# Exploring a minibinder interface on a bacterial nucleotidyltransferase domain

The target is a bacterial protein containing a nucleotidyltransferase domain, and the binder is an 88-residue helical miniprotein.

Target sequence: MTFQEIKELSVKIIHEEFAAAGISIKQIILFGSQSRGDAGPDSDWDFLVCVKDELSFPDKAIISAKIQTLLAEKLISADVIIKSEAKLNEERDNVGFITYYALKDGIAV

Starting design: RKSRAEIFKEFREELLSEIRSGETDEPEMLELLKKFIKEYRKYQKSDDDPDEPSKEEFAFERLLRAIVKNLISDSGDPDEVIDELLSQ

The binder lays its third helix along the target helix running from F57 to E73. Binder F58, L63, A66 and L71 make nonpolar contacts, while R62, R65 and K69 form salt bridges with target D79 on a nearby strand. From the binder's first helix, I19 and R20 reach target I62.

All structures and rankings here are computed, and none has been checked by experiment. Each design is compared with the parent sequence, meaning the best one so far.

## D74->Y

What does a tyrosine do in the loop after binder helix 3?

Result: The design ranks about level with the parent sequence, which stays. D74 forms a salt bridge with target K83 and contacts F97 and I98, but also sits near the like-charged E91. Tyrosine only grazes target G96, F97 and I98, while binder R62 gains a salt bridge to target D44. The gains and losses may cancel.

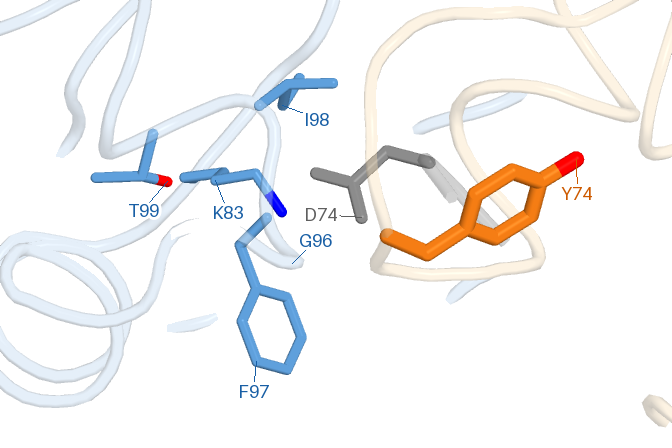
D74->Y near target K83, F97 and I98, with the old side chain gray, the new one orange and target residues blue. The close-ups each come from a single predicted structure, whose polar contacts are dashed; the text counts only contacts that most of the models share.

## I19->D

How does aspartate compare with isoleucine in helix 1?

Result: It ranks lower and is dropped. I19 rests against target P58, A61 and I62, whereas the aspartate version has no reliably predicted placement. A charge on this nonpolar patch would probably shed water without finding a partner.

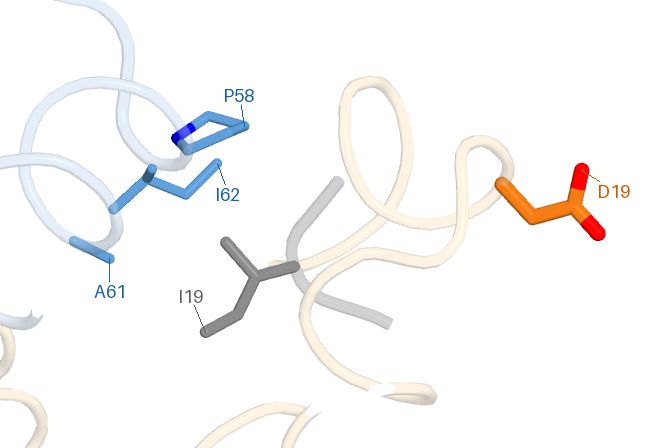
I19->D, laid onto the earlier design's pose, beside target P58, A61 and I62.

## R62->Y

What happens when this helix 3 arginine becomes aromatic?

Result: The ranking holds steady, so the parent sequence is kept. Arginine hydrogen-bonds to target S77 and the A78 backbone and pairs with D79. Tyrosine gives these up, keeps the contacts with target Q68 and leans against A72, which binder F58 no longer touches. The ring's packing may compensate for the missing polar bonds.

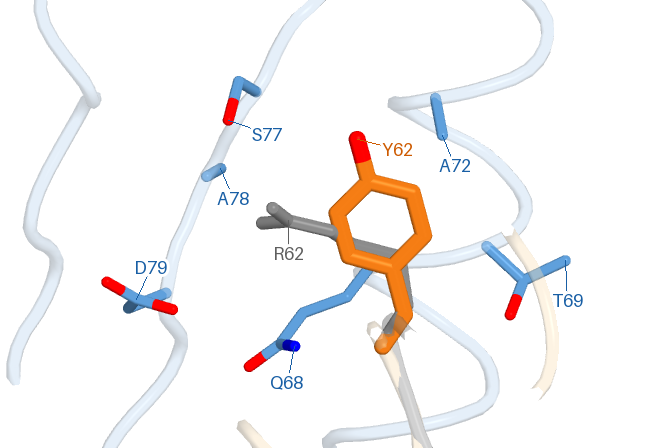
R62->Y among target Q68, A72, S77, A78 and D79.

## A66->L

How does leucine fare in the middle of helix 3?

Result: This design ranks lower, and alanine stays. A66 sits against target S64 and A65, and with leucine the complex cannot be modelled with confidence. The helices likely approach too closely here for a larger side chain.

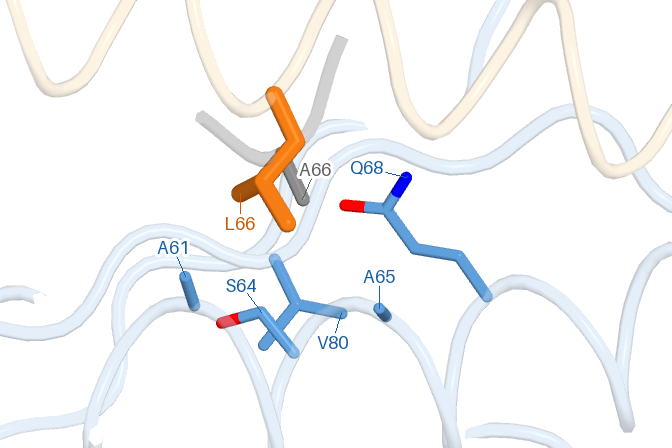
A66->L facing target A61, S64, A65 and Q68.

## L63->F

What does a ring do at position 63 of helix 3?

Result: The design ranks higher and becomes the parent sequence. Both side chains contact target A65, so the visible changes lie elsewhere. Binder L16 now meets target I62, and F58 reaches target I76 and S77, although some contacts go, including the salt bridge from binder R65 to target D44. The ring may settle the binder into a better overall fit.

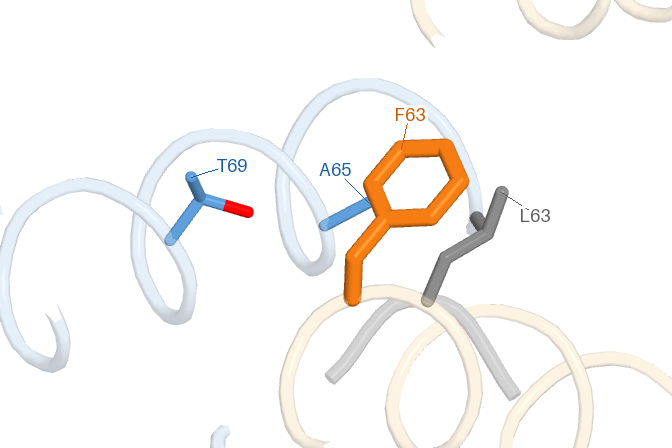
L63->F beside target A65 and T69.

## L71->V

What follows from shortening this helix 3 leucine?

Result: Valine ranks lower, so leucine remains. Both touch target F57, and the contacts alone do not explain the drop. Valine branches next to the backbone, which generally suits helices less well and may alter how it meets the ring.

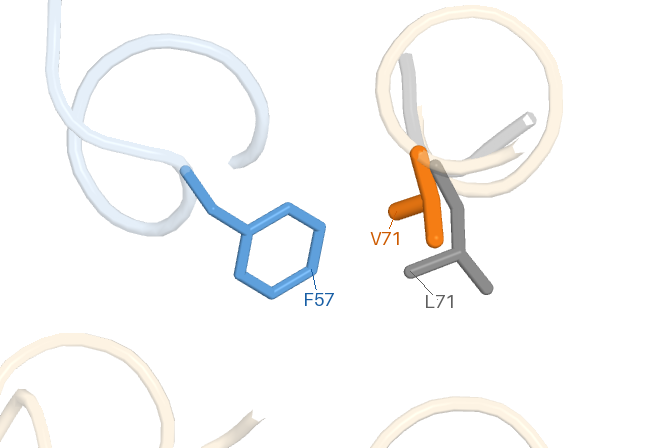
L71->V next to target F57.

## L16->F

How does phenylalanine compare with leucine in helix 1?

Result: It ranks higher, and the parent sequence now carries L63->F + L16->F. Leucine touches only target I62, while the ring spans I62, A65 and K66. Binder F8 also comes against target T69. Covering more of the target helix, probably including the hydrocarbon stem of K66, is a plausible source of the gain.

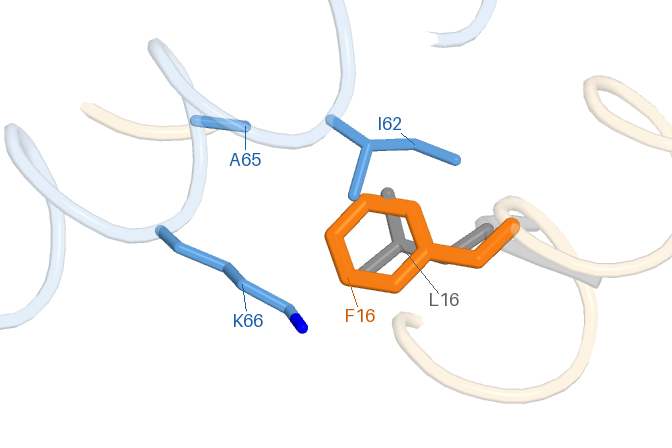
L16->F against target I62, A65 and K66.

## R62->D

What does reversing the charge at position 62 do?

Result: The design ranks far lower and is discarded. Arginine's links to target A72, S77, A78 and D79 vanish, leaving a hydrogen bond to Q68. Since tyrosine was tolerated earlier, the lost salt bridge is unlikely to be the whole reason. Aspartate offers little packing surface and brings negative charge toward target D44 and D79.

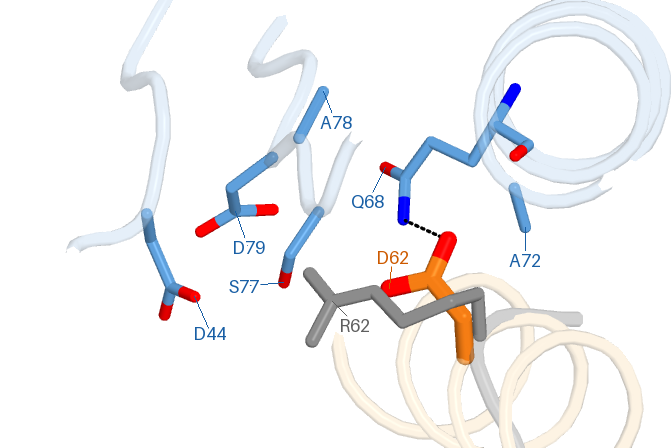
R62->D with target D44, Q68, S77 and D79.

## F58->I

How does isoleucine perform in place of this helix 3 ring?

Result: It ranks far lower, and F58 is retained. Phenylalanine contacts target A72, L75, I76 and S77, where the target helix turns into a loop. Isoleucine keeps only A72, and binder F8, F16 and K55 also lose contacts. Being nonpolar seems insufficient without the ring's breadth.

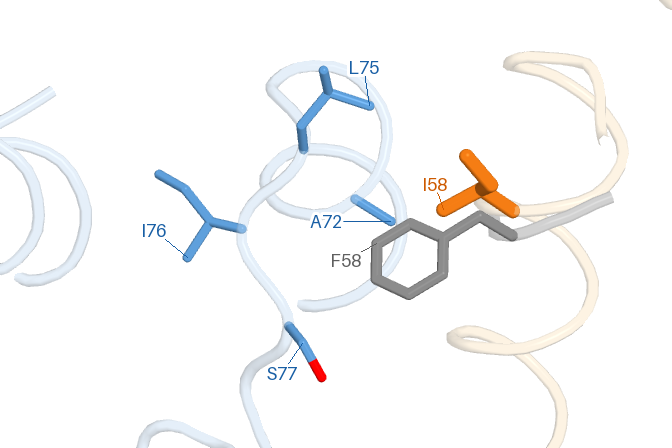
F58->I beside target A72, L75, I76 and S77.

## S73->E

What does a negative charge do just beyond helix 3?

Result: This design ranks higher, so S73->E joins the parent sequence. Serine has no lasting contact with the target, but glutamate forms a salt bridge with target K60. Binder R12 also gains contact with target T69, and R62 with target Q68. The longer, acidic side chain appears to recruit a partner at the edge of the interface.

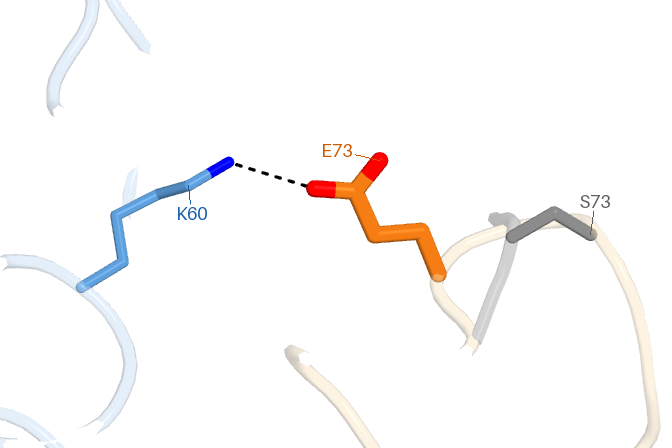
S73->E near target K60.

## I19->L

Does it matter which isomer occupies position 19?

Result: Leucine ranks lower and is not kept. Isoleucine now touches target F57, P58 and I62, and leucine misses P58. Binder R12, R62 and A66 lose contacts too. Together with the aspartate result, this suggests the patch favors both a nonpolar side chain and a particular shape.

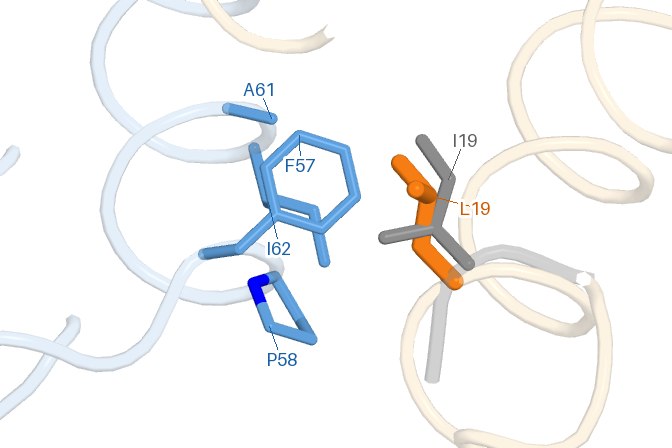
I19->L with target F57, P58, A61 and I62.

## F58->Q

How does a polar amide fare at position 58?

Result: The design ranks far lower, leaving the parent sequence unchanged. Glutamine holds none of the ring's contacts with target A72, L75, I76 and S77. Binder R62 also lets go of target Q68, and R12 of target T69. As with isoleucine, removing the ring seems to loosen the interface well beyond this position.

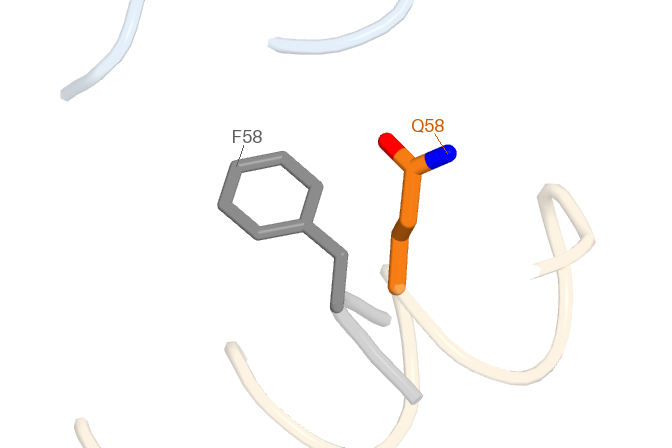
F58->Q, with the old binder laid onto the new pose and no target residue close enough to draw.

## S46->N

What does asparagine change in the loop before helix 3?

Result: The two designs rank about the same, and serine stays. Neither side chain keeps in contact with the target, which probably explains the indifference. Binder E73 moves near the like-charged target E54 without an evident cost.

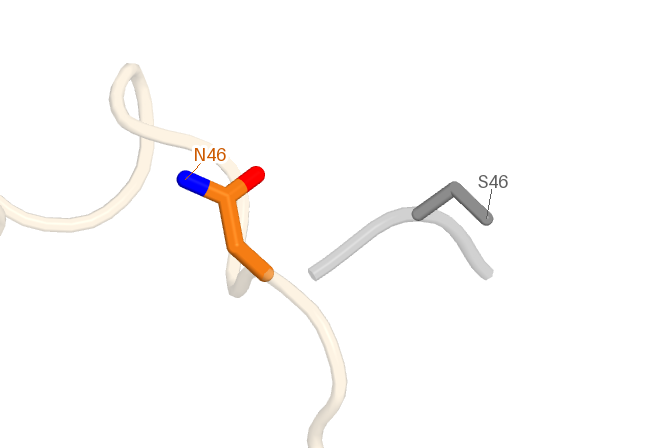
S46->N, with the old binder laid onto the new pose and no target residue near enough to show.

## N70->W

What happens with tryptophan late in helix 3?

Result: It ranks far lower and is set aside. Asparagine lies against target F57, K60 and A61 and hydrogen-bonds to S64. Tryptophan keeps these interactions and presses on S64 as well, but binder A66 loses target S64 and R62 loses target Q68. The bulky ring may wedge the helices apart.

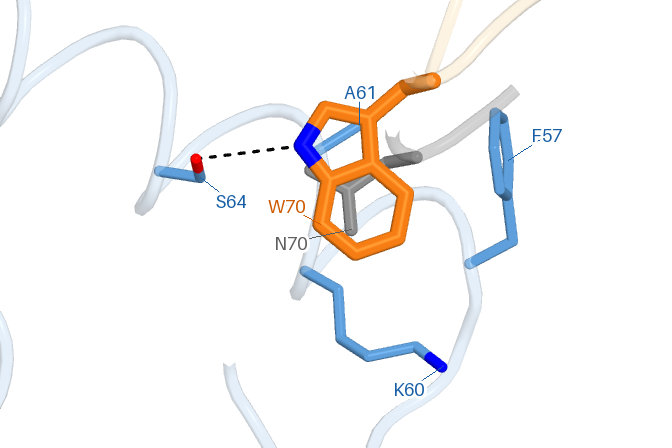
N70->W among target F57, K60, A61 and S64.

## A59->K

How does a lysine do at position 59 of helix 3?

Result: The ranking barely moves, and the mutation is not carried forward. Alanine only brushes target T69, A72 and E73. Lysine contacts target A72 and forms a salt bridge with target E73, as binder K55 now does too. Meanwhile binder R12 loses target T69 and binder E73 nears target E54, perhaps offsetting the new charge pairs.

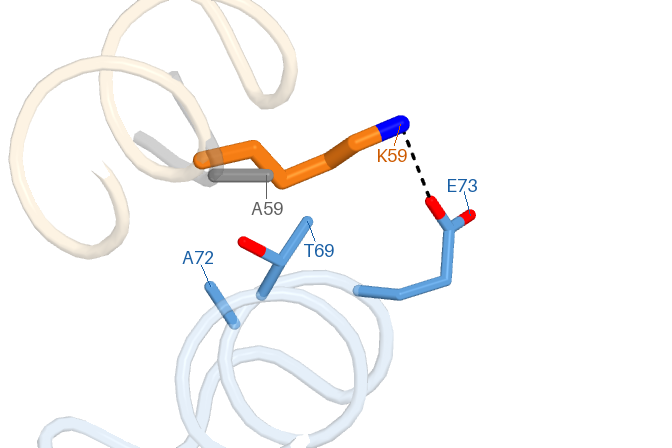
A59->K beside target T69, A72 and E73.

## T24->I

What does isoleucine do in the loop after helix 1?

Result: The design ranks alongside the parent sequence, which keeps its threonine. Neither residue makes a persistent contact with the target, so the extra nonpolar surface seems to have nothing to cover.

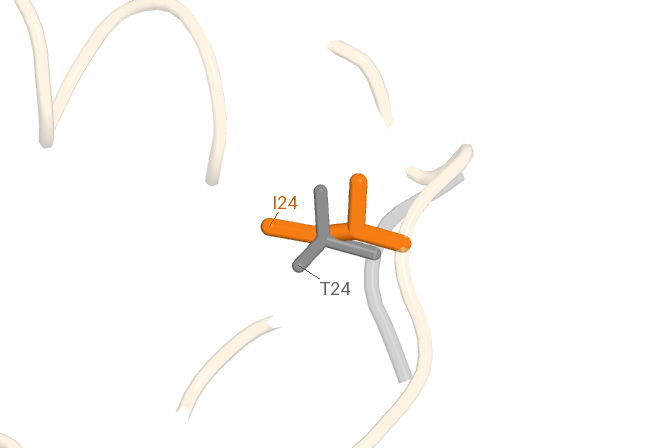
T24->I, with no target residue close enough to draw.

## L71->I

How does isoleucine compare with leucine at position 71?

Result: It ranks lower, and L71 stays. Leucine rests on target F57, which isoleucine only skims. Binder R12 and R62 also lose contacts with target T69 and Q68, respectively. Isoleucine and valine both branch next to the backbone, so shape may matter more here than size.

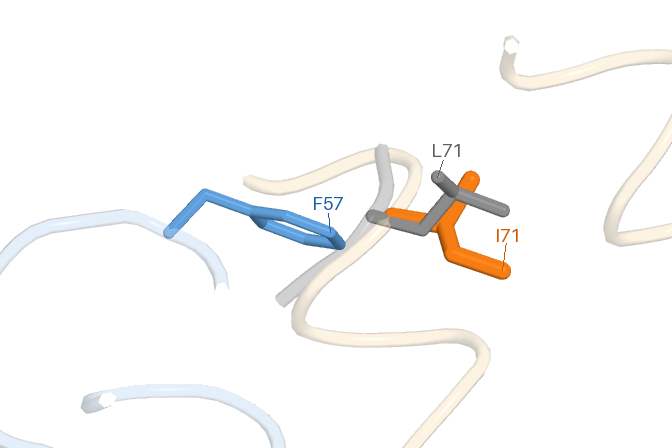
L71->I next to target F57.

## K55->L

What follows from replacing this helix 3 lysine with leucine?

Result: There is no clear change in rank, so lysine is kept. K55 lies against target L75, whereas leucine lies against target E73. Binder D74 also gains a hydrogen bond to the backbone of target I98. This peripheral position appears to trade one contact for another at little cost.

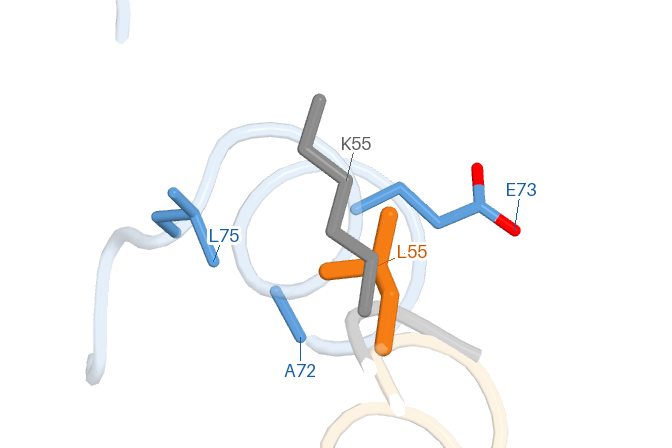
K55->L near target A72, E73 and L75.

## The final design

The best design carries L63->F + L16->F + S73->E. It ranks far higher than the start, and its interface is predicted with confidence.

Final sequence: RKSRAEIFKEFREELFSEIRSGETDEPEMLELLKKFIKEYRKYQKSDDDPDEPSKEEFAFERFLRAIVKNLIEDSGDPDEVIDELLSQ

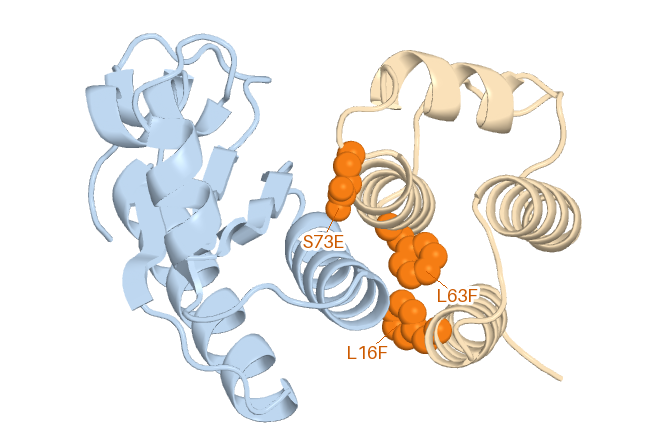
The final complex, with the target pale blue, the binder pale orange and the side chains that differ from the start as orange spheres.

## What this target wants from a binder

The predictions favor well-fitted nonpolar coverage of the target helix. Binder F58 is a key anchor at target A72 and the L75 to S77 loop, where both isoleucine and glutamine do much worse. Phenylalanine also outranks leucine at binder positions 16 and 63, around target I62, A65 and K66. Near target F57 and P58, exact shape appears to count: isoleucine is preferred at position 19 and leucine at 71.

Where binder helix 3 meets target S64, the predictions favor compact residues, with alanine at 66 and asparagine at 70. Position 62 accepts a large side chain, arginine or tyrosine, and sits with R65 and K69 near the acidic target D79. Glutamate at binder position 73 complements target K60.

The changes to avoid are aspartate at 19 or 62, extra bulk at 66 or 70, branching next to the backbone at 71, and loss of the ring at 58. The mutations tried at binder positions 24, 46, 55, 59 and 74 make little predicted difference, even when they add a salt bridge.